Mutating a helical minibinder against a Megasphaera DUF2513 protein

The target was a DUF2513 domain-containing protein from an unclassified Megasphaera, possibly a single domain of the full protein. Its site consisted mostly of loops, with a few helical residues alongside. Nothing was tested at the bench: all structures and effects on binding came from computation.

Target sequence: MRINMDLLRNILLDVADCPAPIVGNSHCFTYPQTSQAEINYHIYLLVNQGYLSGIDASSKTDPYYYLNIGLTLTGQSFLDSVSDDTVWKKTKSYMKEHAIELSFKAISFVATHISTT

Starting binder, 92 residues: SRAEINAKMNLDELKERLDKIEEEAKDDEEMKEKIKEFKKQLAELQKRFDENEAKGEGPDEEEYVEIMEELAEVALEMHEAFQEFKEREENQ

Predicted complex (target, then binder):
Amino acid sequence: MRINMDLLRNILLDVADCPAPIVGNSHCFTYPQTSQAEINYHIYLLVNQGYLSGIDASSKTDPYYYLNIGLTLTGQSFLDSVSDDTVWKKTKSYMKEHAIELSFKAISFVATHISTT
Amino acid sequence: SRAEINAKMNLDELKERLDKIEEEAKDDEEMKEKIKEFKKQLAELQKRFDENEAKGEGPDEEEYVEIMEELAEVALEMHEAFQEFKEREENQ
């Protein structure tokens, strides 16, 4: 499954916009033309990176399922670096143009560079 | 409101999850009692949601947040009960 940079950011934005500290479970996230399996995998990537908190309730029939998803301080810091739409668009274009390997560190580094210049 | 949307989604999702747990654990006597209690808790939270929606002066946003916090506690309890069931099933 290819990693979707926009999906990573959209999940973080939705969690940050929630007025409660716990948003809900993996199946509470839905996006147009995006399968639940893809959404769940991207939530897993964010939890594994430490940007989201959650309780691992994965099973054979429901892989990458998390309970009680919330935003961590490091997730908030990452989101702050990419929350501006103009910065985000330039970050994606820069990484594609320079064939930069996808990672959370690379995204944050490039976004910060664009924001300071 | 965002709090209303999140509370409704959490209620609906946990009810669906409880239905799946009930089907898997339908022959386990300990789980039957726990499922009955979880259904009661979710029904009470649904009632609180509906009453907040119907308030004459408009919904209280803090009530939706409190419902979400209680749903998180129920979700954890449901998960722990289901893990105990799965451990009993594996040891048979």
């Amino acid at each position: 499954m290819r990693i979707n940079m926009d999906l990573l950011r959209n999940i973080l934005l939705d969690v940050a916009d929630c007025p409660a500290p716990i948003v809900g479970n993996s199946h509470c996230f839905t996006y147009p033309q995006t399968s639940q399996a893809e959404i769940n995998y991207h939530i897993y990537l964010l939890v594994n990176q430490g940007y989201l908190s959650g309780i691992d309730a994965s099973s054979k029939t429901d892989p990458y399922y998390y309970l009680n998803i919330g935003l961590t301080l490091t997730g908030q810091s990452f989101l702050d670096s990419v929350s501006d739409d103009t910065v985000w668009k330039k970050t994606k274009s820069y990484m594609k143009e320079h064939a930069i390997e996808l990672s959370f560190k690379a995204i944050s580094f490039v976004a910060t560079h664009i924001s300071t210049t | 409101s965002r709090a209303e949307i999140n509370a409704k989604m959490n209620l609906d999702e946990l009810k669906e999850r409880l239905d799946k747990i009930e089907e898997e654990a339908k022959d386990d006597e300990e789980m039957k009692e726990k499922i009955k209690e979880f259904k009661k808790q979710l029904a009470e939270l649904q009632k609180r949601f509906d009453e907040n929606e119907a308030k004459g002066e408009g919904p209280d946003e803090e009530e939706y947040v409190e419902i979400m916090e209680e749903l998180a506690e129920v979700a954890l309890e449901m998960h722990e009960a289901f893990q105990e069931f799965k451990e009993r099933e594996e040891n048979q």

The site took in two stretches of the target, roughly D14 to F29 and I55 to N68, which the binder met with helices 1 and 3. Each variant was compared with the parent sequence, meaning the best design up to that point. All mutations were in the binder.

1. E13→M was computed to be strongly unfavorable. In helix 1, E13 had hydrogen-bonded to target N25 and Y65 while lying against N25, H27 and C28. With methionine, the binder could not be placed reliably on the target. Methionine has similar reach but no carboxylate, which suggested that the polar tip mattered here.

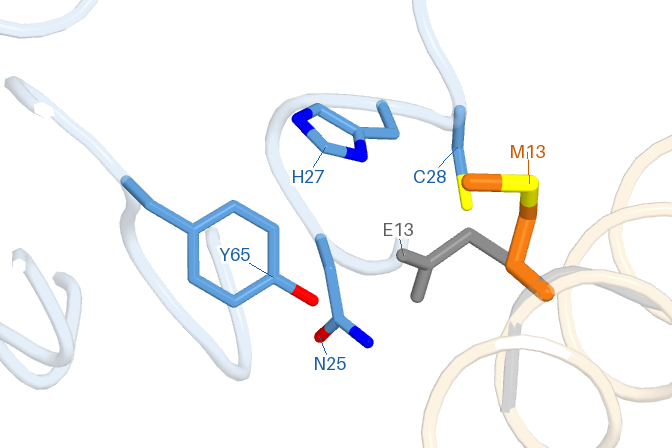
E13→M overlaid on the parent's pose near target N25, H27, C28 and Y65, with the old side chain gray, the new one orange and target residues blue. Each close-up shows one of several predicted models, with close polar atoms joined by dashes; the text goes by what most predictions agree on, which may be fewer bonds.

2. With E13→L/L76→I/K86→E, predicted affinity fell sharply, and no dependable binding pose emerged. In helix 3, L76 had only grazed target I55 and N68, and K86 had made no lasting contact. Losing the E13 hydrogen bonds was the likeliest cause, although the three mutations could not be separated.

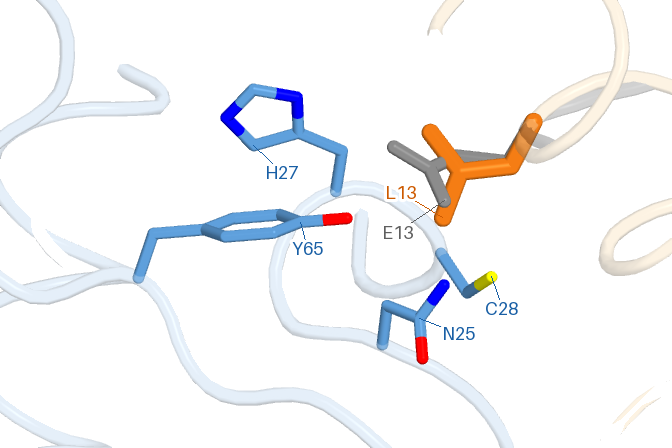
E13→L overlaid on the parent's pose, with target N25, H27, C28 and Y65.

3. E16→R ranked higher and became the parent sequence. The helix 1 glutamate had had no regular partner, whereas arginine lay against target H27, hydrogen-bonded to it and formed a salt bridge with D62. The neighboring binder R17 left target L67 and gained its own salt bridge to D62, plus a hydrogen bond to the A57 backbone. Binder E13 also settled against target Y65. Replacing a negative charge with a long, positive side chain probably suited the acidic D62.

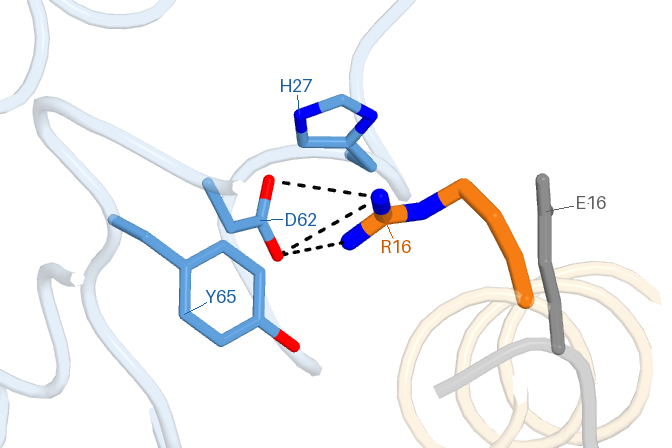
E16→R with target H27, D62 and Y65.

4. H79→V ranked far lower. The histidine, in helix 3, had rested on target A57 and L67, and the valine variant had no trustworthy pose. Valine is short and β-branched, so it may have failed to reach that surface while also supporting the helix less well.

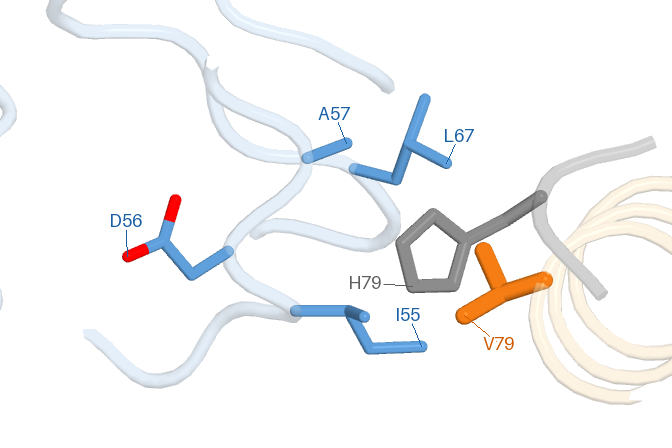
H79→V with target I55, D56, A57 and L67.

5. Predicted affinity fell steeply for R2→F/L14→G/R16→N, all in helix 1. Phenylalanine lay on target D17, C18 and P19 but lacked the salt bridge and backbone hydrogen bond that R2 had made to D14. Glycine gave up a faint contact with target N25, and asparagine lost the hold of R16 on H27 and D62. Binder E13 also disengaged from target Y65, and R17 from the A57 backbone. Lost charge pairs and a helix loosened by glycine were both plausible causes.

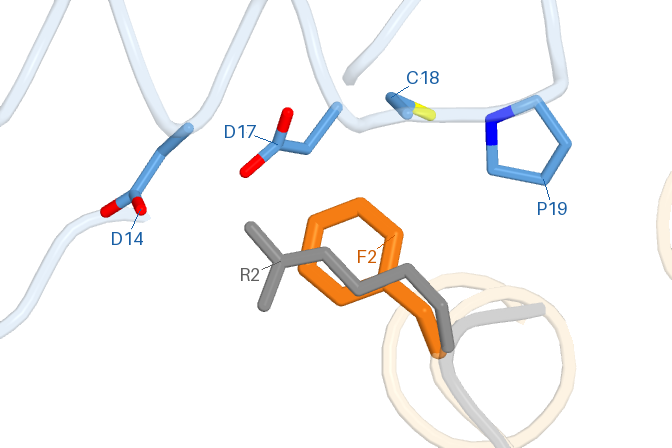
R2→F with target D14, D17, C18 and P19.

6. E13→L, this time alone, was computed to be highly unfavorable. The glutamate had been hydrogen-bonded to target Y65 and nestled among N25, H27, C28 and Y65; leucine left the pose uncertain. This mutation was therefore damaging without help from the others in variant 2. Together with the methionine result, it implied that hydrophobic bulk could not stand in for a hydrogen-bond acceptor here.

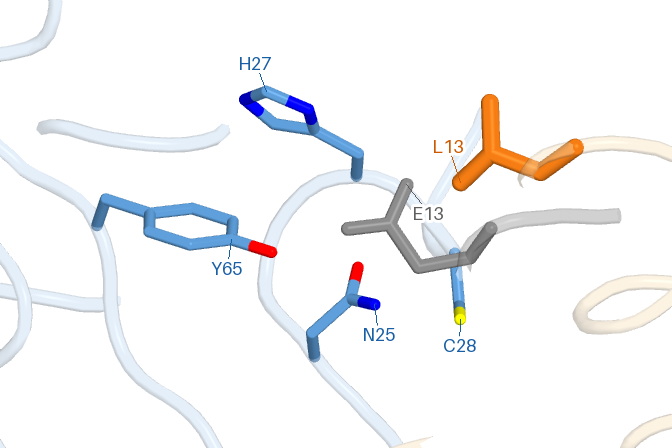
E13→L with target N25, H27, C28 and Y65.

7. Predicted affinity rose with M9→R, which was carried forward. Both side chains lay against target C28 from helix 1, and no new polar bond appeared, so the contacts did not explain the gain. Arginine's aliphatic stem may simply have preserved the packing while its charged end faced solvent.

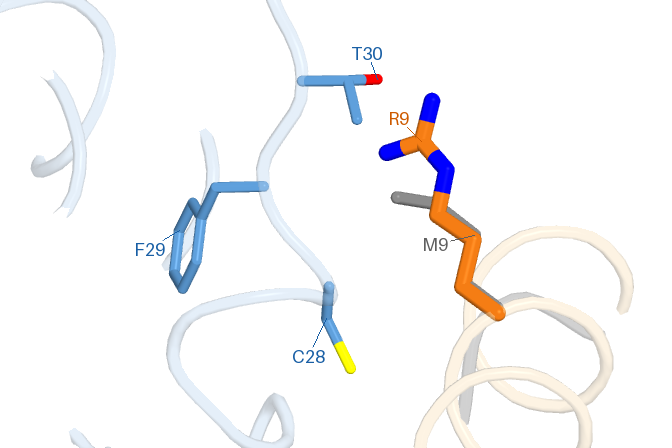
M9→R with target C28, F29 and T30.

8. R2→T left the ranking essentially unchanged, and the parent sequence was kept. Threonine still touched target P19 but lost the salt bridge to D14. That charge pair, at the very start of helix 1, apparently contributed little, which also made its loss an unlikely explanation for variant 5.

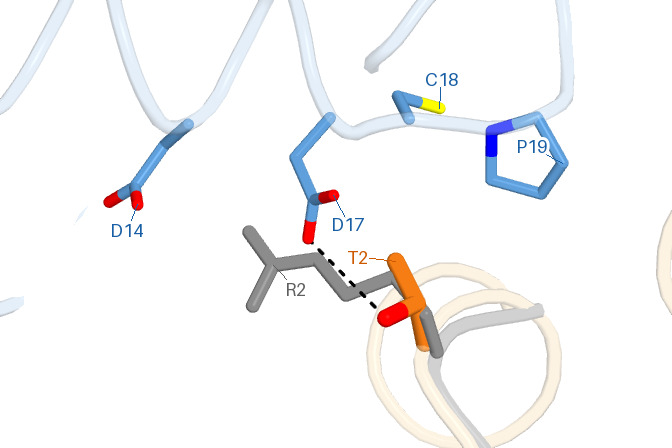
R2→T with target D14, D17, C18 and P19.

9. F82→R brought a large fall in predicted affinity. The helix 3 phenylalanine had sat against target S59, which arginine hardly reached. Binder E24 lost its hydrogen bond to S59 as well, and E13 no longer lay against target N25 and Y65. These wider losses suggested that the ring helped seat the binder in a way a flexible, charged side chain could not.

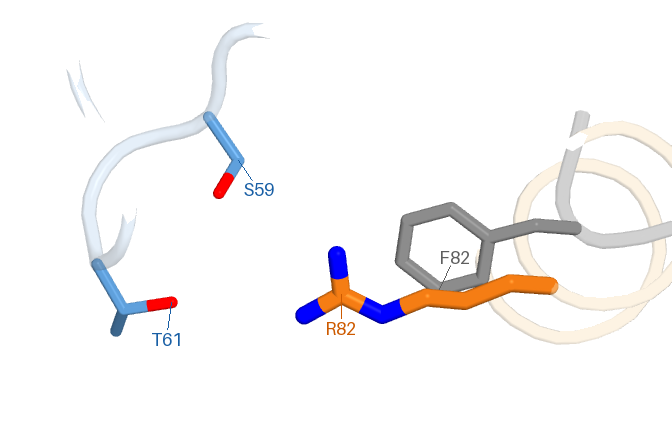
F82→R with target S59 and T61.

10. N6→W/A72→G was computed to be favorable and became the parent sequence. In helix 1, asparagine had merely brushed target C18 and P19, whereas tryptophan spread across D14, C18, V23, C28 and F29. In helix 3, glycine lost alanine's contact with target I22 but kept the backbone hydrogen bond to N68. Binder R2 gained a salt bridge to target D17. Covering a largely nonpolar patch with the indole was the probable benefit, though neither mutation was tried alone.

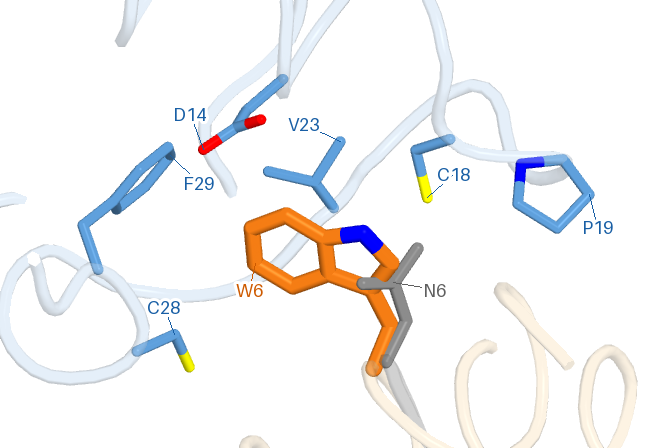
N6→W with target D14, C18, P19, V23, C28 and F29.

11. E62→D was computed to be about neutral and was not adopted. Neither residue at this helix 3 position engaged the target consistently, and the charge was conserved.

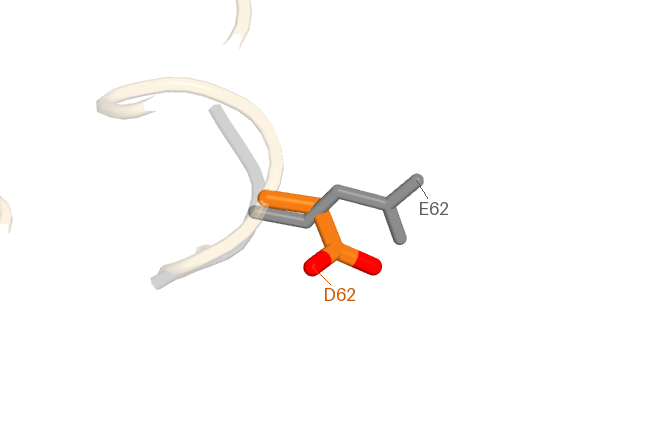
E62→D, with no target residue near enough to be drawn.

12. E24→D/H79→M ranked lower. From helix 1, E24 had hydrogen-bonded to target S59 and to both the side chain and backbone of T61, while also lying against T61. The shorter aspartate kept only a hydrogen bond to T61. Methionine preserved the contacts of H79 with target A57 and L67 and added I55. Reduced reach at position 24 was thus the more evident cost, but a penalty from methionine could not be excluded.

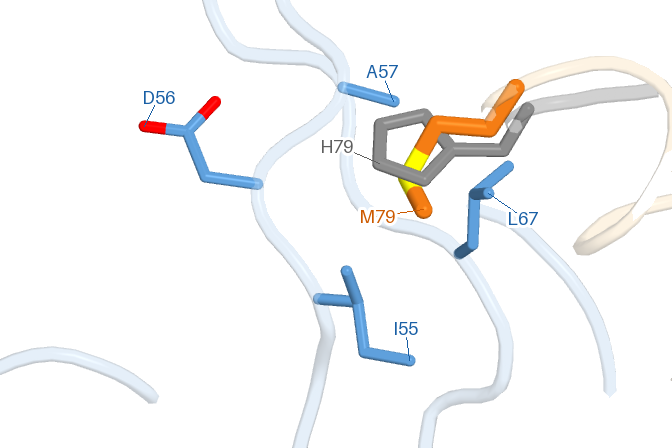
H79→M with target I55, D56, A57 and L67.

13. For L14→W/A75→E, predicted affinity fell a long way. Tryptophan only skimmed target N25, as leucine had. In helix 3, A75 had been in light contact with target N25, L67 and N68, and glutamate now hydrogen-bonded to N25 and pressed on L67. Meanwhile, binder E13 lost its hold on N25, and E24 its hydrogen bond to target S59. The new glutamate may have competed with E13, or the added bulk may have shifted the helices.

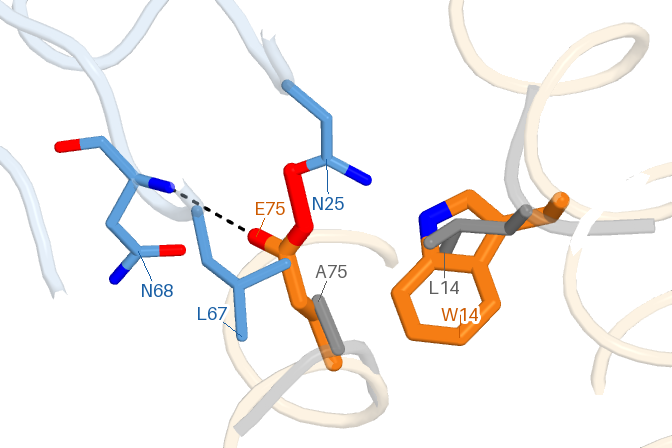
A75→E and L14→W with target N25, L67 and N68.

14. K32→R made no appreciable difference to predicted affinity, so lysine stayed. This helix 2 position had no persistent target contact with either basic residue.

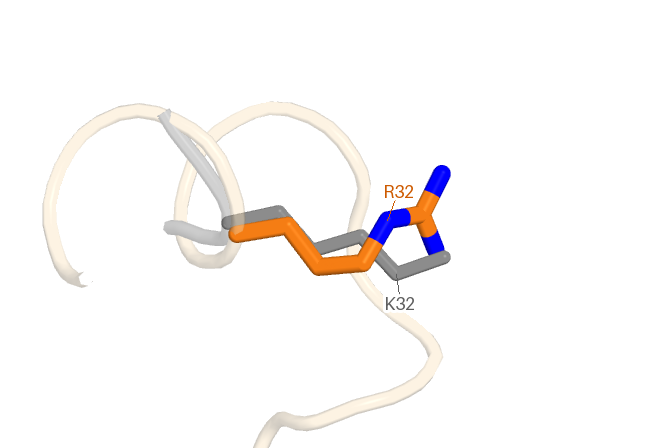
K32→R, with no target residue within drawing range.

15. W6→Y was computed to be unfavorable. Tyrosine hydrogen-bonded to target D17 and the D14 backbone and lay on D17 and C18, but gave up tryptophan's contacts with V23, C28 and F29. Binder N10 and E13 found new contacts along target P21, V23 and G24, yet E13 lost N25 and binder M68 lost V23. The added hydrogen bonds seemingly did not make up for the nonpolar coverage of the larger ring.

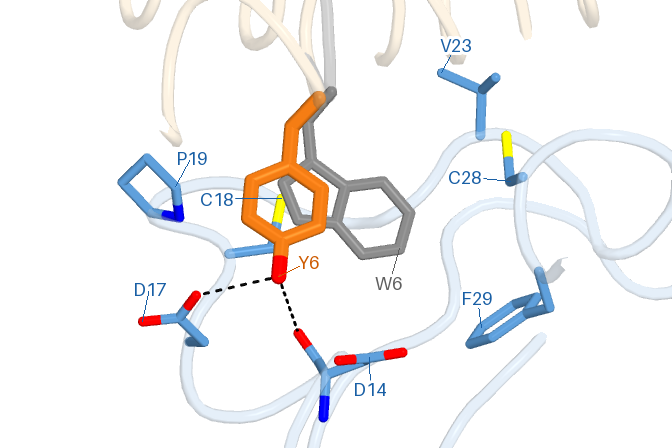
W6→Y with target D14, D17, C18, P19, V23, C28 and F29.

16. N10→I/E13→D/G72→S ranked higher and was kept. In helix 1, isoleucine traded asparagine's hydrogen bond to the target V23 backbone for packing against G24 and C28. Aspartate no longer lay against target N25 and H27 but retained the hydrogen bonds to N25 and Y65, consistent with a need for the carboxylate rather than for length. Serine restored contact with target I22 and kept the backbone bond to N68, while binder H79 extended to target I55. The gain could not be assigned to any single mutation.

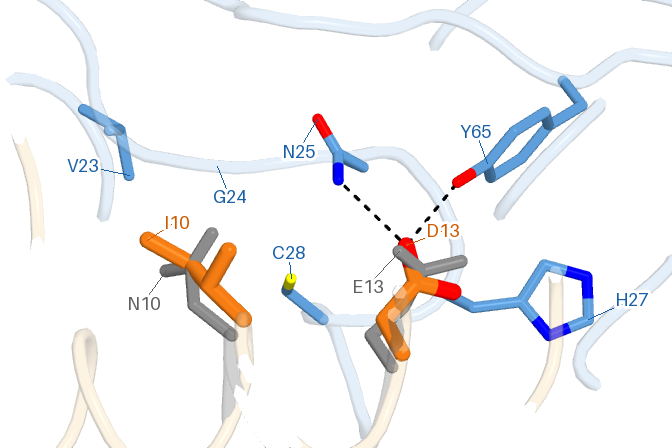
E13→D and N10→I with target V23, G24, N25, H27, C28 and Y65.

Variant 16 was the best design overall. It carried N6→W/M9→R/N10→I/E13→D/E16→R/A72→S, ranked far higher than the start and had a confidently predicted interface.

Final sequence: SRAEIWAKRILDDLKRRLDKIEEEAKDDEEMKEKIKEFKKQLAELQKRFDENEAKGEGPDEEEYVEIMEELSEVALEMHEAFQEFKEREENQ

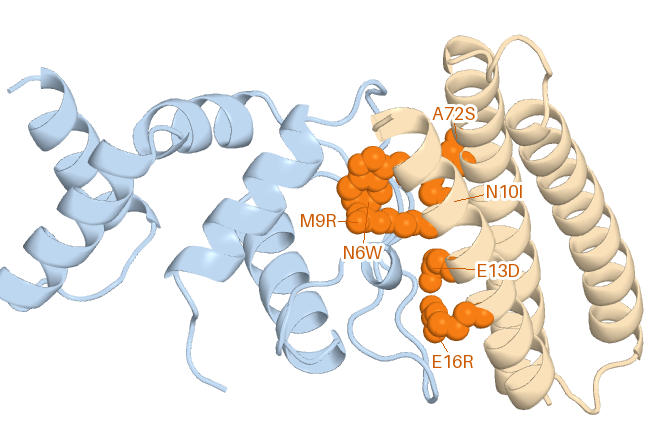
The final complex, with the target pale blue, the binder pale orange and side chains differing from the start as orange spheres.

For this target, the predictions favored a helix 1 with both nonpolar and charged contacts. Binder W6 covered the patch around target C18, V23, C28 and F29, with R9 and I10 also against C28. Position 13 called for a carboxylate directed at target N25 and Y65, while R16 and R17 paired with target D62 and a full-length E24 reached target S59 and T61. On helix 3, the favored design placed M68 on target A20 and V23, a small residue at 72 beside target I22 and N68, H79 over target I55, A57 and L67, and an aromatic F82 at target S59.

The predictions argued against hydrophobic residues at binder position 13, tyrosine at 6, valine at 79 and arginine at 82. Less certainly, since these came in combinations, they disfavored shortening R16 or E24 and enlarging positions 14 and 75. Threonine at 2 and conservative swaps at 32 and 62 were tolerated without a predicted gain.